# Designing a minibinder against dihydroneopterin aldolase

A phenylalanine stands out among the mostly polar residues of this site on dihydroneopterin aldolase, a folate-pathway enzyme from Burkholderiales. All structures and binding effects here are computed, not measured.

Target: MFTTRGTQILNLTGLRFDANLGILEHEKNAPQPIQVDAELNLGAQPLQPRDDDITHVLDYRKVRQIIITECTAEHANLLESLIGKLAHRLMQLPGVLGVRVKIAKLEIFDDCEVAIRVETGQW

Starting binder: SLKKEIKKLKKELKKIKKKYLKKAKKYLNKSRKLHKKDAEEEKKAENPNRYISKYVEEILQLRRKARYYYRRYRKYRYKIEKKIKRLKKKLASQ

In silico complex, binder last:
Amino acid sequence: MFTTRGTQILNLTGLRFDANLGILEHEKNAPQPIQVDAELNLGAQPLQPRDDDITHVLDYRKVRQIIITECTAEHANLLESLIGKLAHRLMQLPGVLGVRVKIAKLEIFDDCEVAIRVETGQW
Amino acid sequence: SLKKEIKKLKKELKKIKKKYLKKAKKYLNKSRKLHKKDAEEEKKAENPNRYISKYVEEILQLRRKARYYYRRYRKYRYKIEKKIKRLKKKLASQ
Repeated sequence: MFTTRGTQILNLTGLRFDANLGILEHEKNAPQPIQVDAELNLGAQPLQPRDDDITHVLDYRKVRQIIITECTAEHANLLESLIGKLAHRLMQLPGVLGVRVKIAKLEIFDDCEVAIRVETGQW
Repeated sequence: SLKKEIKKLKKELKKIKKKYLKKAKKYLNKSRKLHKKDAEEEKKAENPNRYISKYVEEILQLRRKARYYYRRYRKYRYKIEKKIKRLKKKLASQ
């Protein structure tokens, strides 16, 4: 038995940046701070990787870049539309079996955040 | 006169648009241009799934600047519009 395998889930937690989102006048005219949390199910992977080489794993810098680009390249009116588009794009990455994403508007209210979570693919 | 005061405040609204709103829009436009450059470079990459953008940090910085200037614009606009509303009420009661 050379390789013990386990489910590997890549996490990006607490990714905060200014996104193009919302239907209100001030939302359409300026970006607003959001937080994105993402889980990517990479399926069964060796717990003892063959090499210590980045070319053998999903690069989390690419995942981070996709999240930022999807949320900032074009304006989205609805949080529900943005998160669906983002989840779909993340599912297109090689080796990704399932995606869980949460997007929160951080400044919509003084006393709470508004967020949507989606889960798609295999979990 | 109240009418002169209102006209002066409307002129001030134009000044804050030039100072703050135009700057916010300028930074957002720069961000959009970098997004287009980034998309073009990703398309040319041998493996787009391994392409790492060199523009992301500048895009985020430009967006923070745009938010800052737009919020300053909104704050000053609200104060001036509130004063105009009060003066129009006073003028209507004469």

Mutations are always in the binder, which meets the target through two helices and their connecting loop. Each variant is built on and compared with the running best, initially the starting design.

## Variant 1

Problem: True or false: I52Y+E57W+R64Q+R67F weakens predicted binding.

Solution: True, greatly. No reliable pose emerges, so blame cannot be assigned. Previously, Ile52 lay against target Arg61 and Lys62, Glu57 paired with target Arg64, and Arg67 with target Asp18 and Glu107. Binder Arg64 only grazed Asp18.

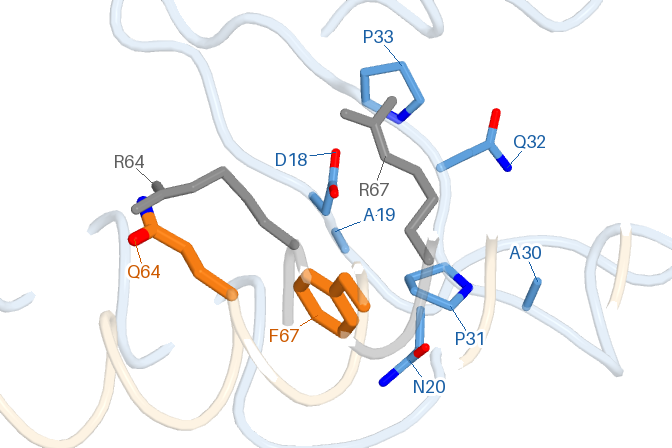
R67F and R64Q near target Asp18, Pro31 and Pro33, with old side chains gray, new ones orange and target residues blue. The close-ups each come from a single predicted structure, whose polar contacts are dashed; some don't hold up in repeat predictions, and the text doesn't count them.

## Variant 2

Problem: Keep, cut or indifferent: H35N+R77Y?

Solution: Cut; predicted binding worsens. In the first helix, Asn35 still hydrogen-bonds to target Thr72 but loses histidine's contact with target Thr69. In the second, uncharged Tyr77 gives up the salt bridge to target Glu25. Either loss could contribute.

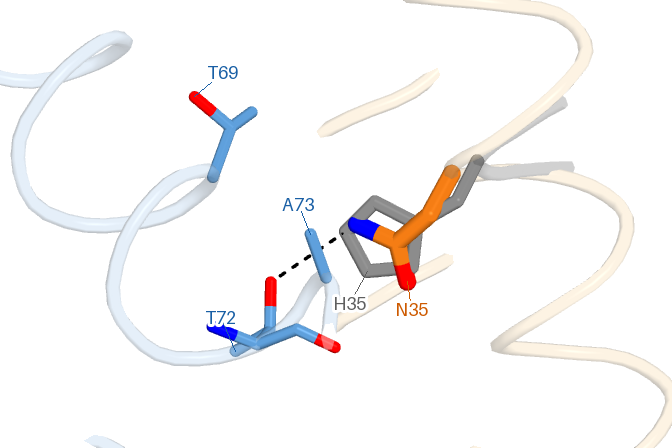
H35N beside target Thr69, Thr72 and Ala73.

## Variant 3

Problem: How does E42F+P48E+N49Y+R63N change predicted binding?

Solution: It erodes it. Phe42 cannot form glutamate's salt bridge to target Lys62, and the shorter Asn63 keeps arginine's hydrogen bonds but leaves target Thr72. In the loop, Glu48 preserves the backbone bond to Lys62 and Tyr49 reaches target Leu93, apparently without compensating.

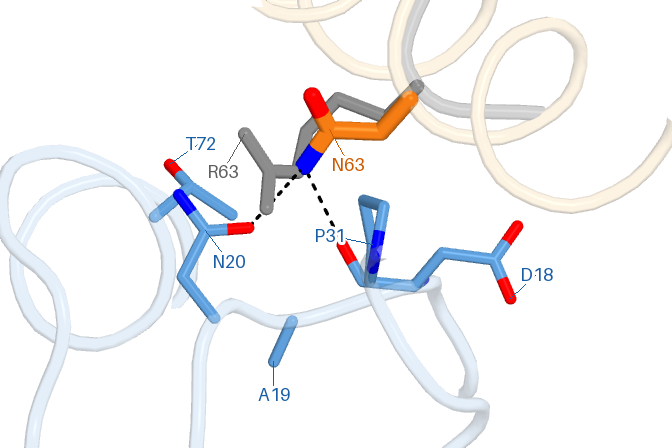
R63N among target Asp18, Asn20, Pro31 and Thr72.

## Variant 4

Problem: Assume D38S+Y51R+L60Q+R74K is introduced. Is binding predicted to drop?

Solution: Yes, steeply, and no dependable pose remains. Leu60 had rested against target Phe17 and Ile68, a greasy patch that probably suits glutamine poorly. Arg51 also puts positive charge near target Lys62. Neither effect is isolated.

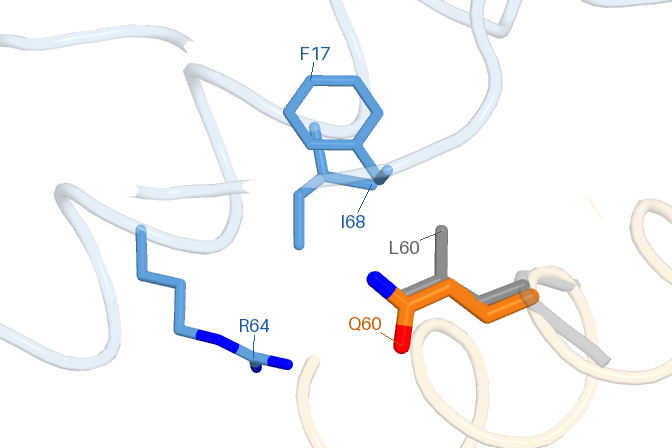
L60Q, laid onto the earlier design's pose, near target Phe17, Arg64 and Ile68.

## Variant 5

Problem: True or false: L28T+Y51R+I52E+E57G lowers predicted affinity.

Solution: True, by a wide margin. Thr28 loses target Pro31, Arg51 loses the backbone bond to target Gln65, and Gly57 abandons target Arg64. Glu52 pairs with target Arg61 but sits near target Asp59, where like charges may repel.

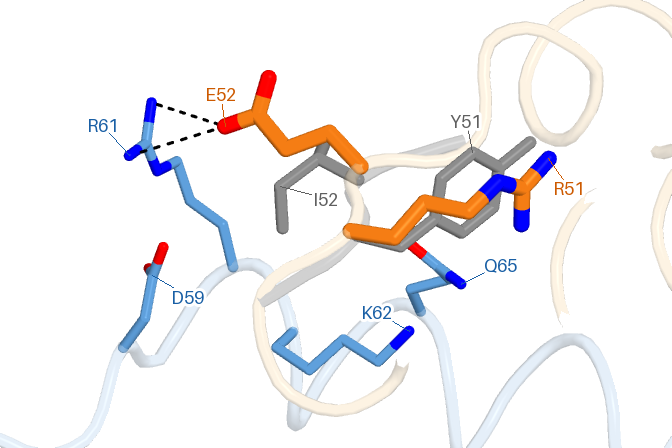
I52E and Y51R near target Asp59, Arg61, Lys62 and Gln65.

## Variant 6

Problem: What is the call on L28A+S53G: keep, cut or indifferent?

Solution: Cut; modelled binding declines. Ala28 falls short of target Pro31. Gly53 only brushes target Gln65, losing serine's backbone hydrogen bond, perhaps because glycine loosens the loop.

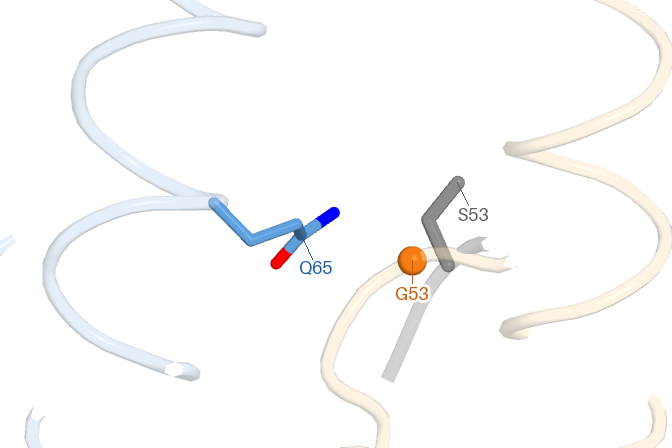
S53G beside target Gln65.

## Variant 7

Problem: What does E42M+Y51Q do to computed binding?

Solution: It leaves it about level, so the running best stays. Met42 drops the salt bridge to target Lys62, while Gln51 keeps its backbone bond to Lys62 but not to target Gln65. Binder Asn49 gains contacts with target Arg89 and Leu93, possibly offsetting these losses.

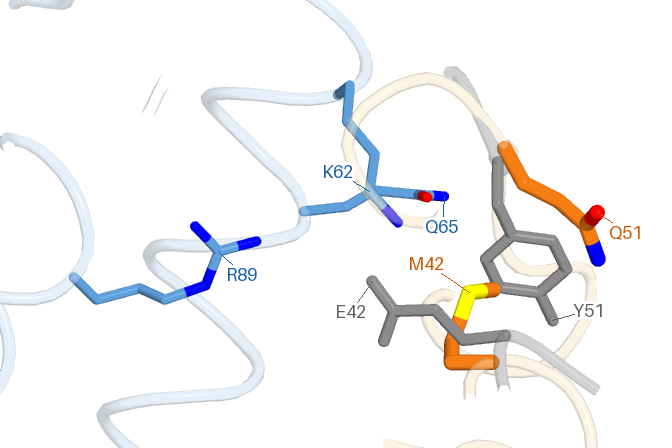
Y51Q and E42M near target Lys62, Gln65 and Arg89.

## Variant 8

Problem: With H35W+R67K in place, is binding expected to fall?

Solution: Yes, it is expected to fall. The larger Trp35 adds contact with target Ile68 but loses the bond to target Thr72's backbone. Lys67 still pairs with target Asp18 but leaves target Pro31, Pro33 and Glu107, so preserving the charge does not preserve arginine's contacts.

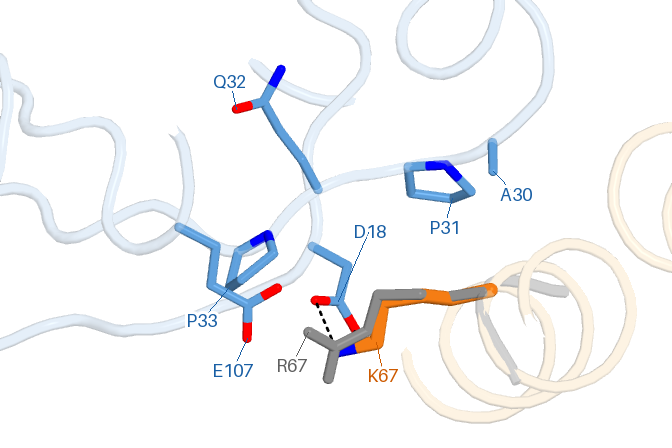
R67K near target Asp18, Pro31, Pro33 and Glu107.

## Variant 9

Problem: True or false: E42A+R74Q reduces predicted binding.

Solution: True. Ala42 loses the salt bridge to target Lys62, and Gln74 scarcely reaches target His26, which arginine leaned against. Variant 7 tolerated losing that bridge, so its loss may not be the whole explanation.

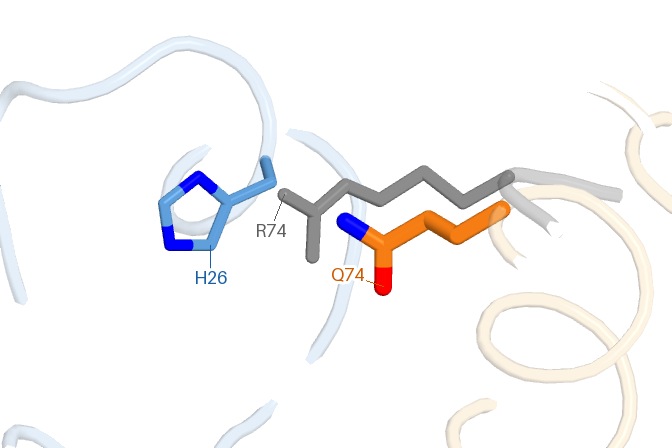
R74Q beside target His26.

## Variant 10

Problem: Keep, cut or indifferent: N49D+R67Y?

Solution: Indifferent; predicted binding is roughly flat, and neither mutation is retained. Asp49 still touches target Pro94. Tyr67 lies over target Asp18, Pro31 and Pro33 and hydrogen-bonds to target Glu107, plausibly standing in for arginine's salt bridges. Binder Arg64 now pairs with Asp18.

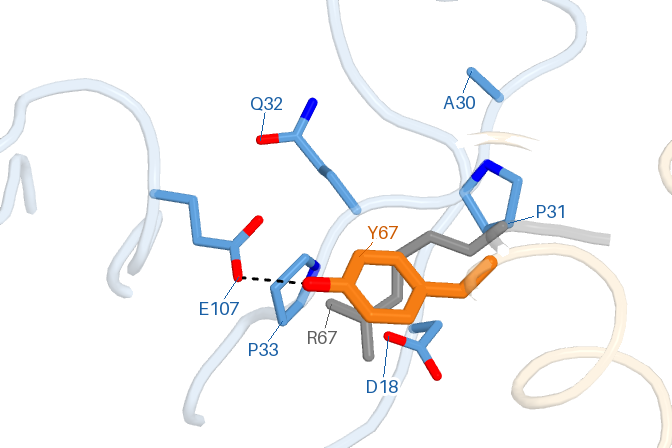
R67Y near target Asp18, Pro31, Pro33 and Glu107.

## Variant 11

Problem: How does R63V+R67Y affect modelled binding?

Solution: It changes little, and the running best stands. Val63 gives up hydrogen bonds to target Asp18 and Asn20 but nestles against Asp18, Pro31 and Thr72. Tyr67 again bonds to target Glu107. Close fit can apparently substitute for charge here.

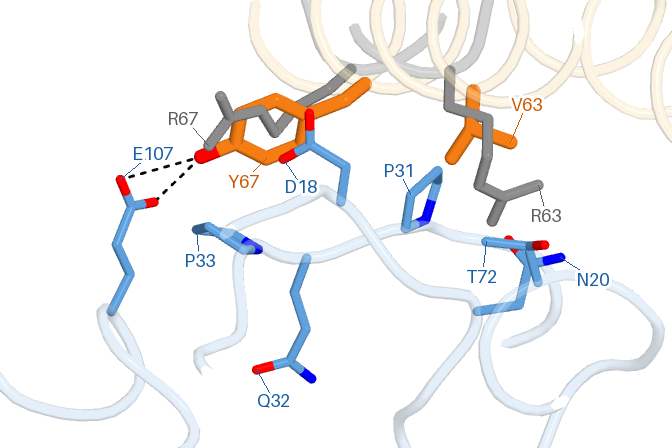
R67Y and R63V near target Asp18, Pro31, Thr72 and Glu107.

## Variant 12

Problem: Suppose E57I+R64K is made. Is binding predicted to drop?

Solution: Yes. Ile57 loses the salt bridge to target Arg64, whereas binder Lys64 skims target Asp18 just as arginine did. The lost charge pair is the likelier cause, consistent with the other replacements of Glu57.

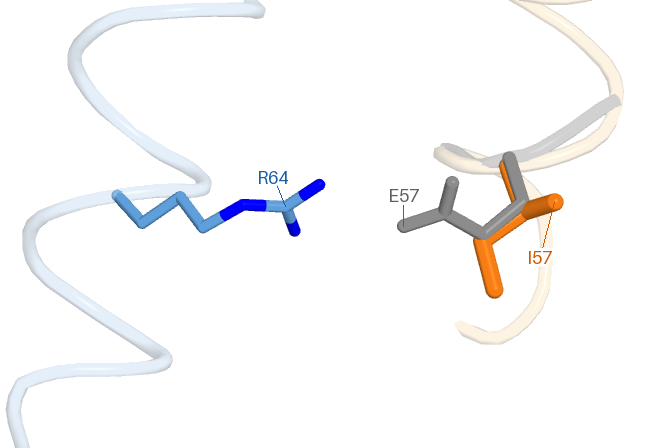
E57I beside target Arg64.

## Variant 13

Problem: True or false: L28N+H35N+R63V+R67L weakens predicted binding.

Solution: False; it strengthens it, and this becomes the running best. Asn28 stays against target Pro31 and adds a hydrogen bond to target Asn20, formerly Arg63's partner. Val63 fits against target Asp18, Pro31 and Thr72, Leu67 touches Asp18, and Asn35 bonds to Thr72. Binder Glu42 gains a salt bridge to target Arg89.

H35N and R63V appeared earlier without a gain, so the combination may matter. No single mutation can be credited.

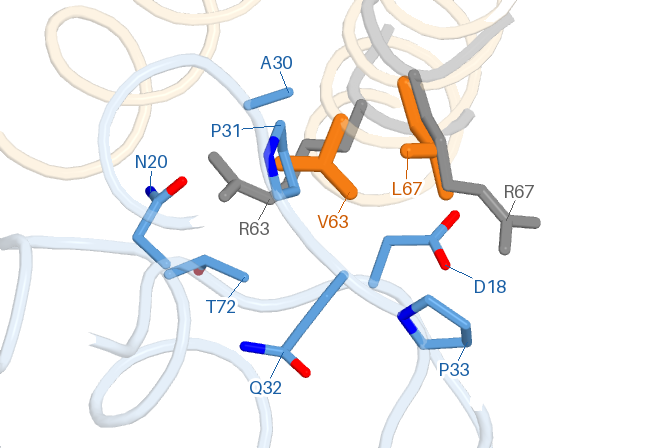
R63V and R67L near target Asp18, Asn20, Pro31 and Thr72.

## Variant 14

Problem: What is the call on D38T+R71K: keep, cut or indifferent?

Solution: Keep; predicted binding improves, making this the running best. Thr38 grazes target Gln65 and Thr69 as aspartate did, and Lys71 maintains arginine's salt bridge to target Glu107. The contacts do not explain the gain.

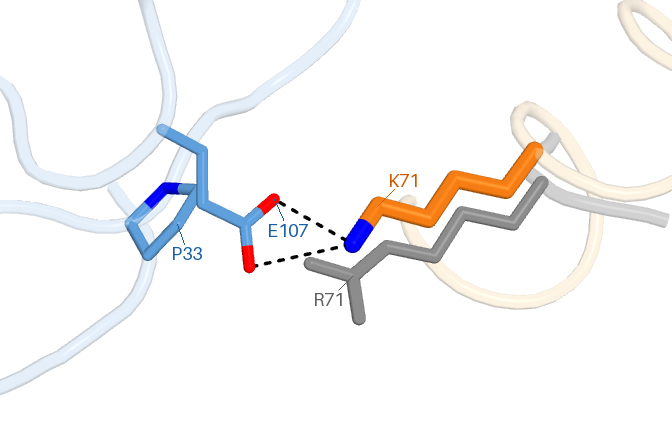
R71K near target Pro33 and Glu107.

## Variant 15

Problem: What does R64D+Y70L do to predicted binding?

Solution: It weakens it. Binder Asp64 brings negative charge close to target Asp18, while Leu70 keeps tyrosine's contact with target Ala30. Repulsion is a plausible cause, though the mutations are not separated.

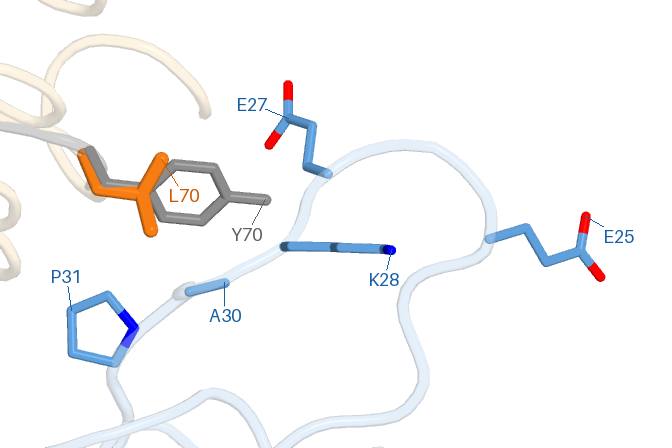
Y70L near target Glu27, Ala30 and Pro31.

## Variant 16

Problem: Assume I59V+R74I is introduced. Is binding expected to fall?

Solution: Yes, sharply. Binder position 59 only brushes target Thr72 before and after, and position 74 has no stable target contact in either design. The contacts leave this drop unexplained.

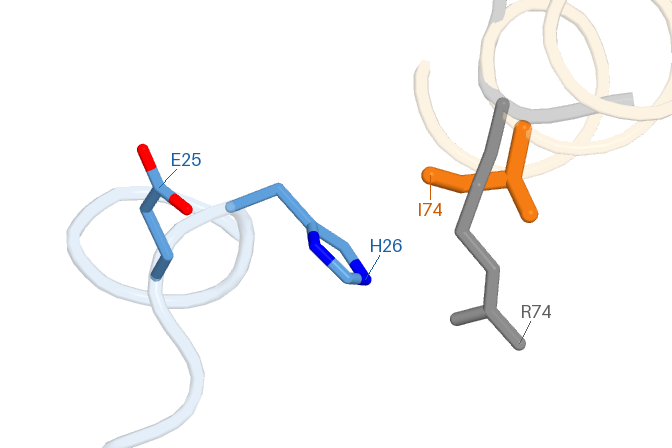
R74I near target Glu25 and His26.

## Variant 17

Problem: True or false: S53T+Y73L+R74V+R77Y lowers predicted affinity.

Solution: True. Thr53 keeps the backbone bond to target Gln65 and fits more closely against it, while positions 73 and 74 remain without stable target contacts. Tyr77 loses arginine's salt bridge, here to target Glu27, which may contribute.

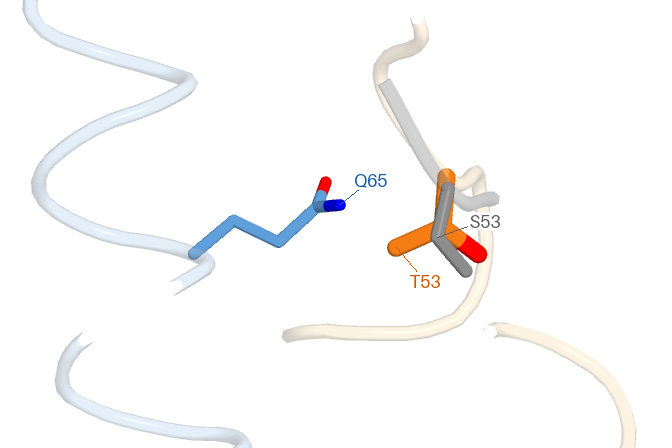
S53T beside target Gln65.

## The best design

Variant 14 is best overall, carrying L28N+H35N+D38T+R63V+R67L+R71K. It is predicted to bind far better than the starting design, with a confidently modelled interface.

Final binder: SLKKEIKKLKKELKKIKKKYLKKAKKYNNKSRKLNKKTAEEEKKAENPNRYISKYVEEILQLVRKALYYYKRYRKYRYKIEKKIKRLKKKLASQ

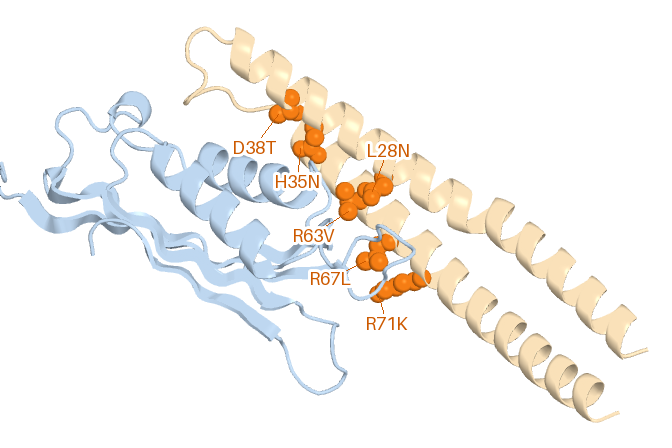
The final complex, with the target pale blue, the binder pale orange and side chains that differ from the start as orange spheres.

## What this target wants

The predictions favor a hydrophobic center on the binder's second helix: Val56 and Leu60 against target Ile68, with Leu60 also meeting Phe17, and Val63 and Leu67 over target Asp18 and Pro31. On the first helix, the favored combination has Asn28 and Asn35 hydrogen-bonding to target Asn20 and Thr72. The loop holds target Lys62 and Gln65 through the backbone at positions 48, 51 and 53, with Ile52 lying against target Arg61 and Lys62.

Around this center, they favor complementary charges: Glu57 for target Arg64, Lys71 for target Glu107, Arg77 for target Glu27, and Glu42 for target Lys62 and Arg89, although one variant tolerates methionine at 42.

They disfavor variants that replace binder Glu57, put acids at 52 or 64, or introduce Arg51, Gly53 or Gln60. Every variant replacing Arg74 also fares worse, despite its lack of stable target contact in the final design. Because mutations always come in groups, these preferences remain inferences.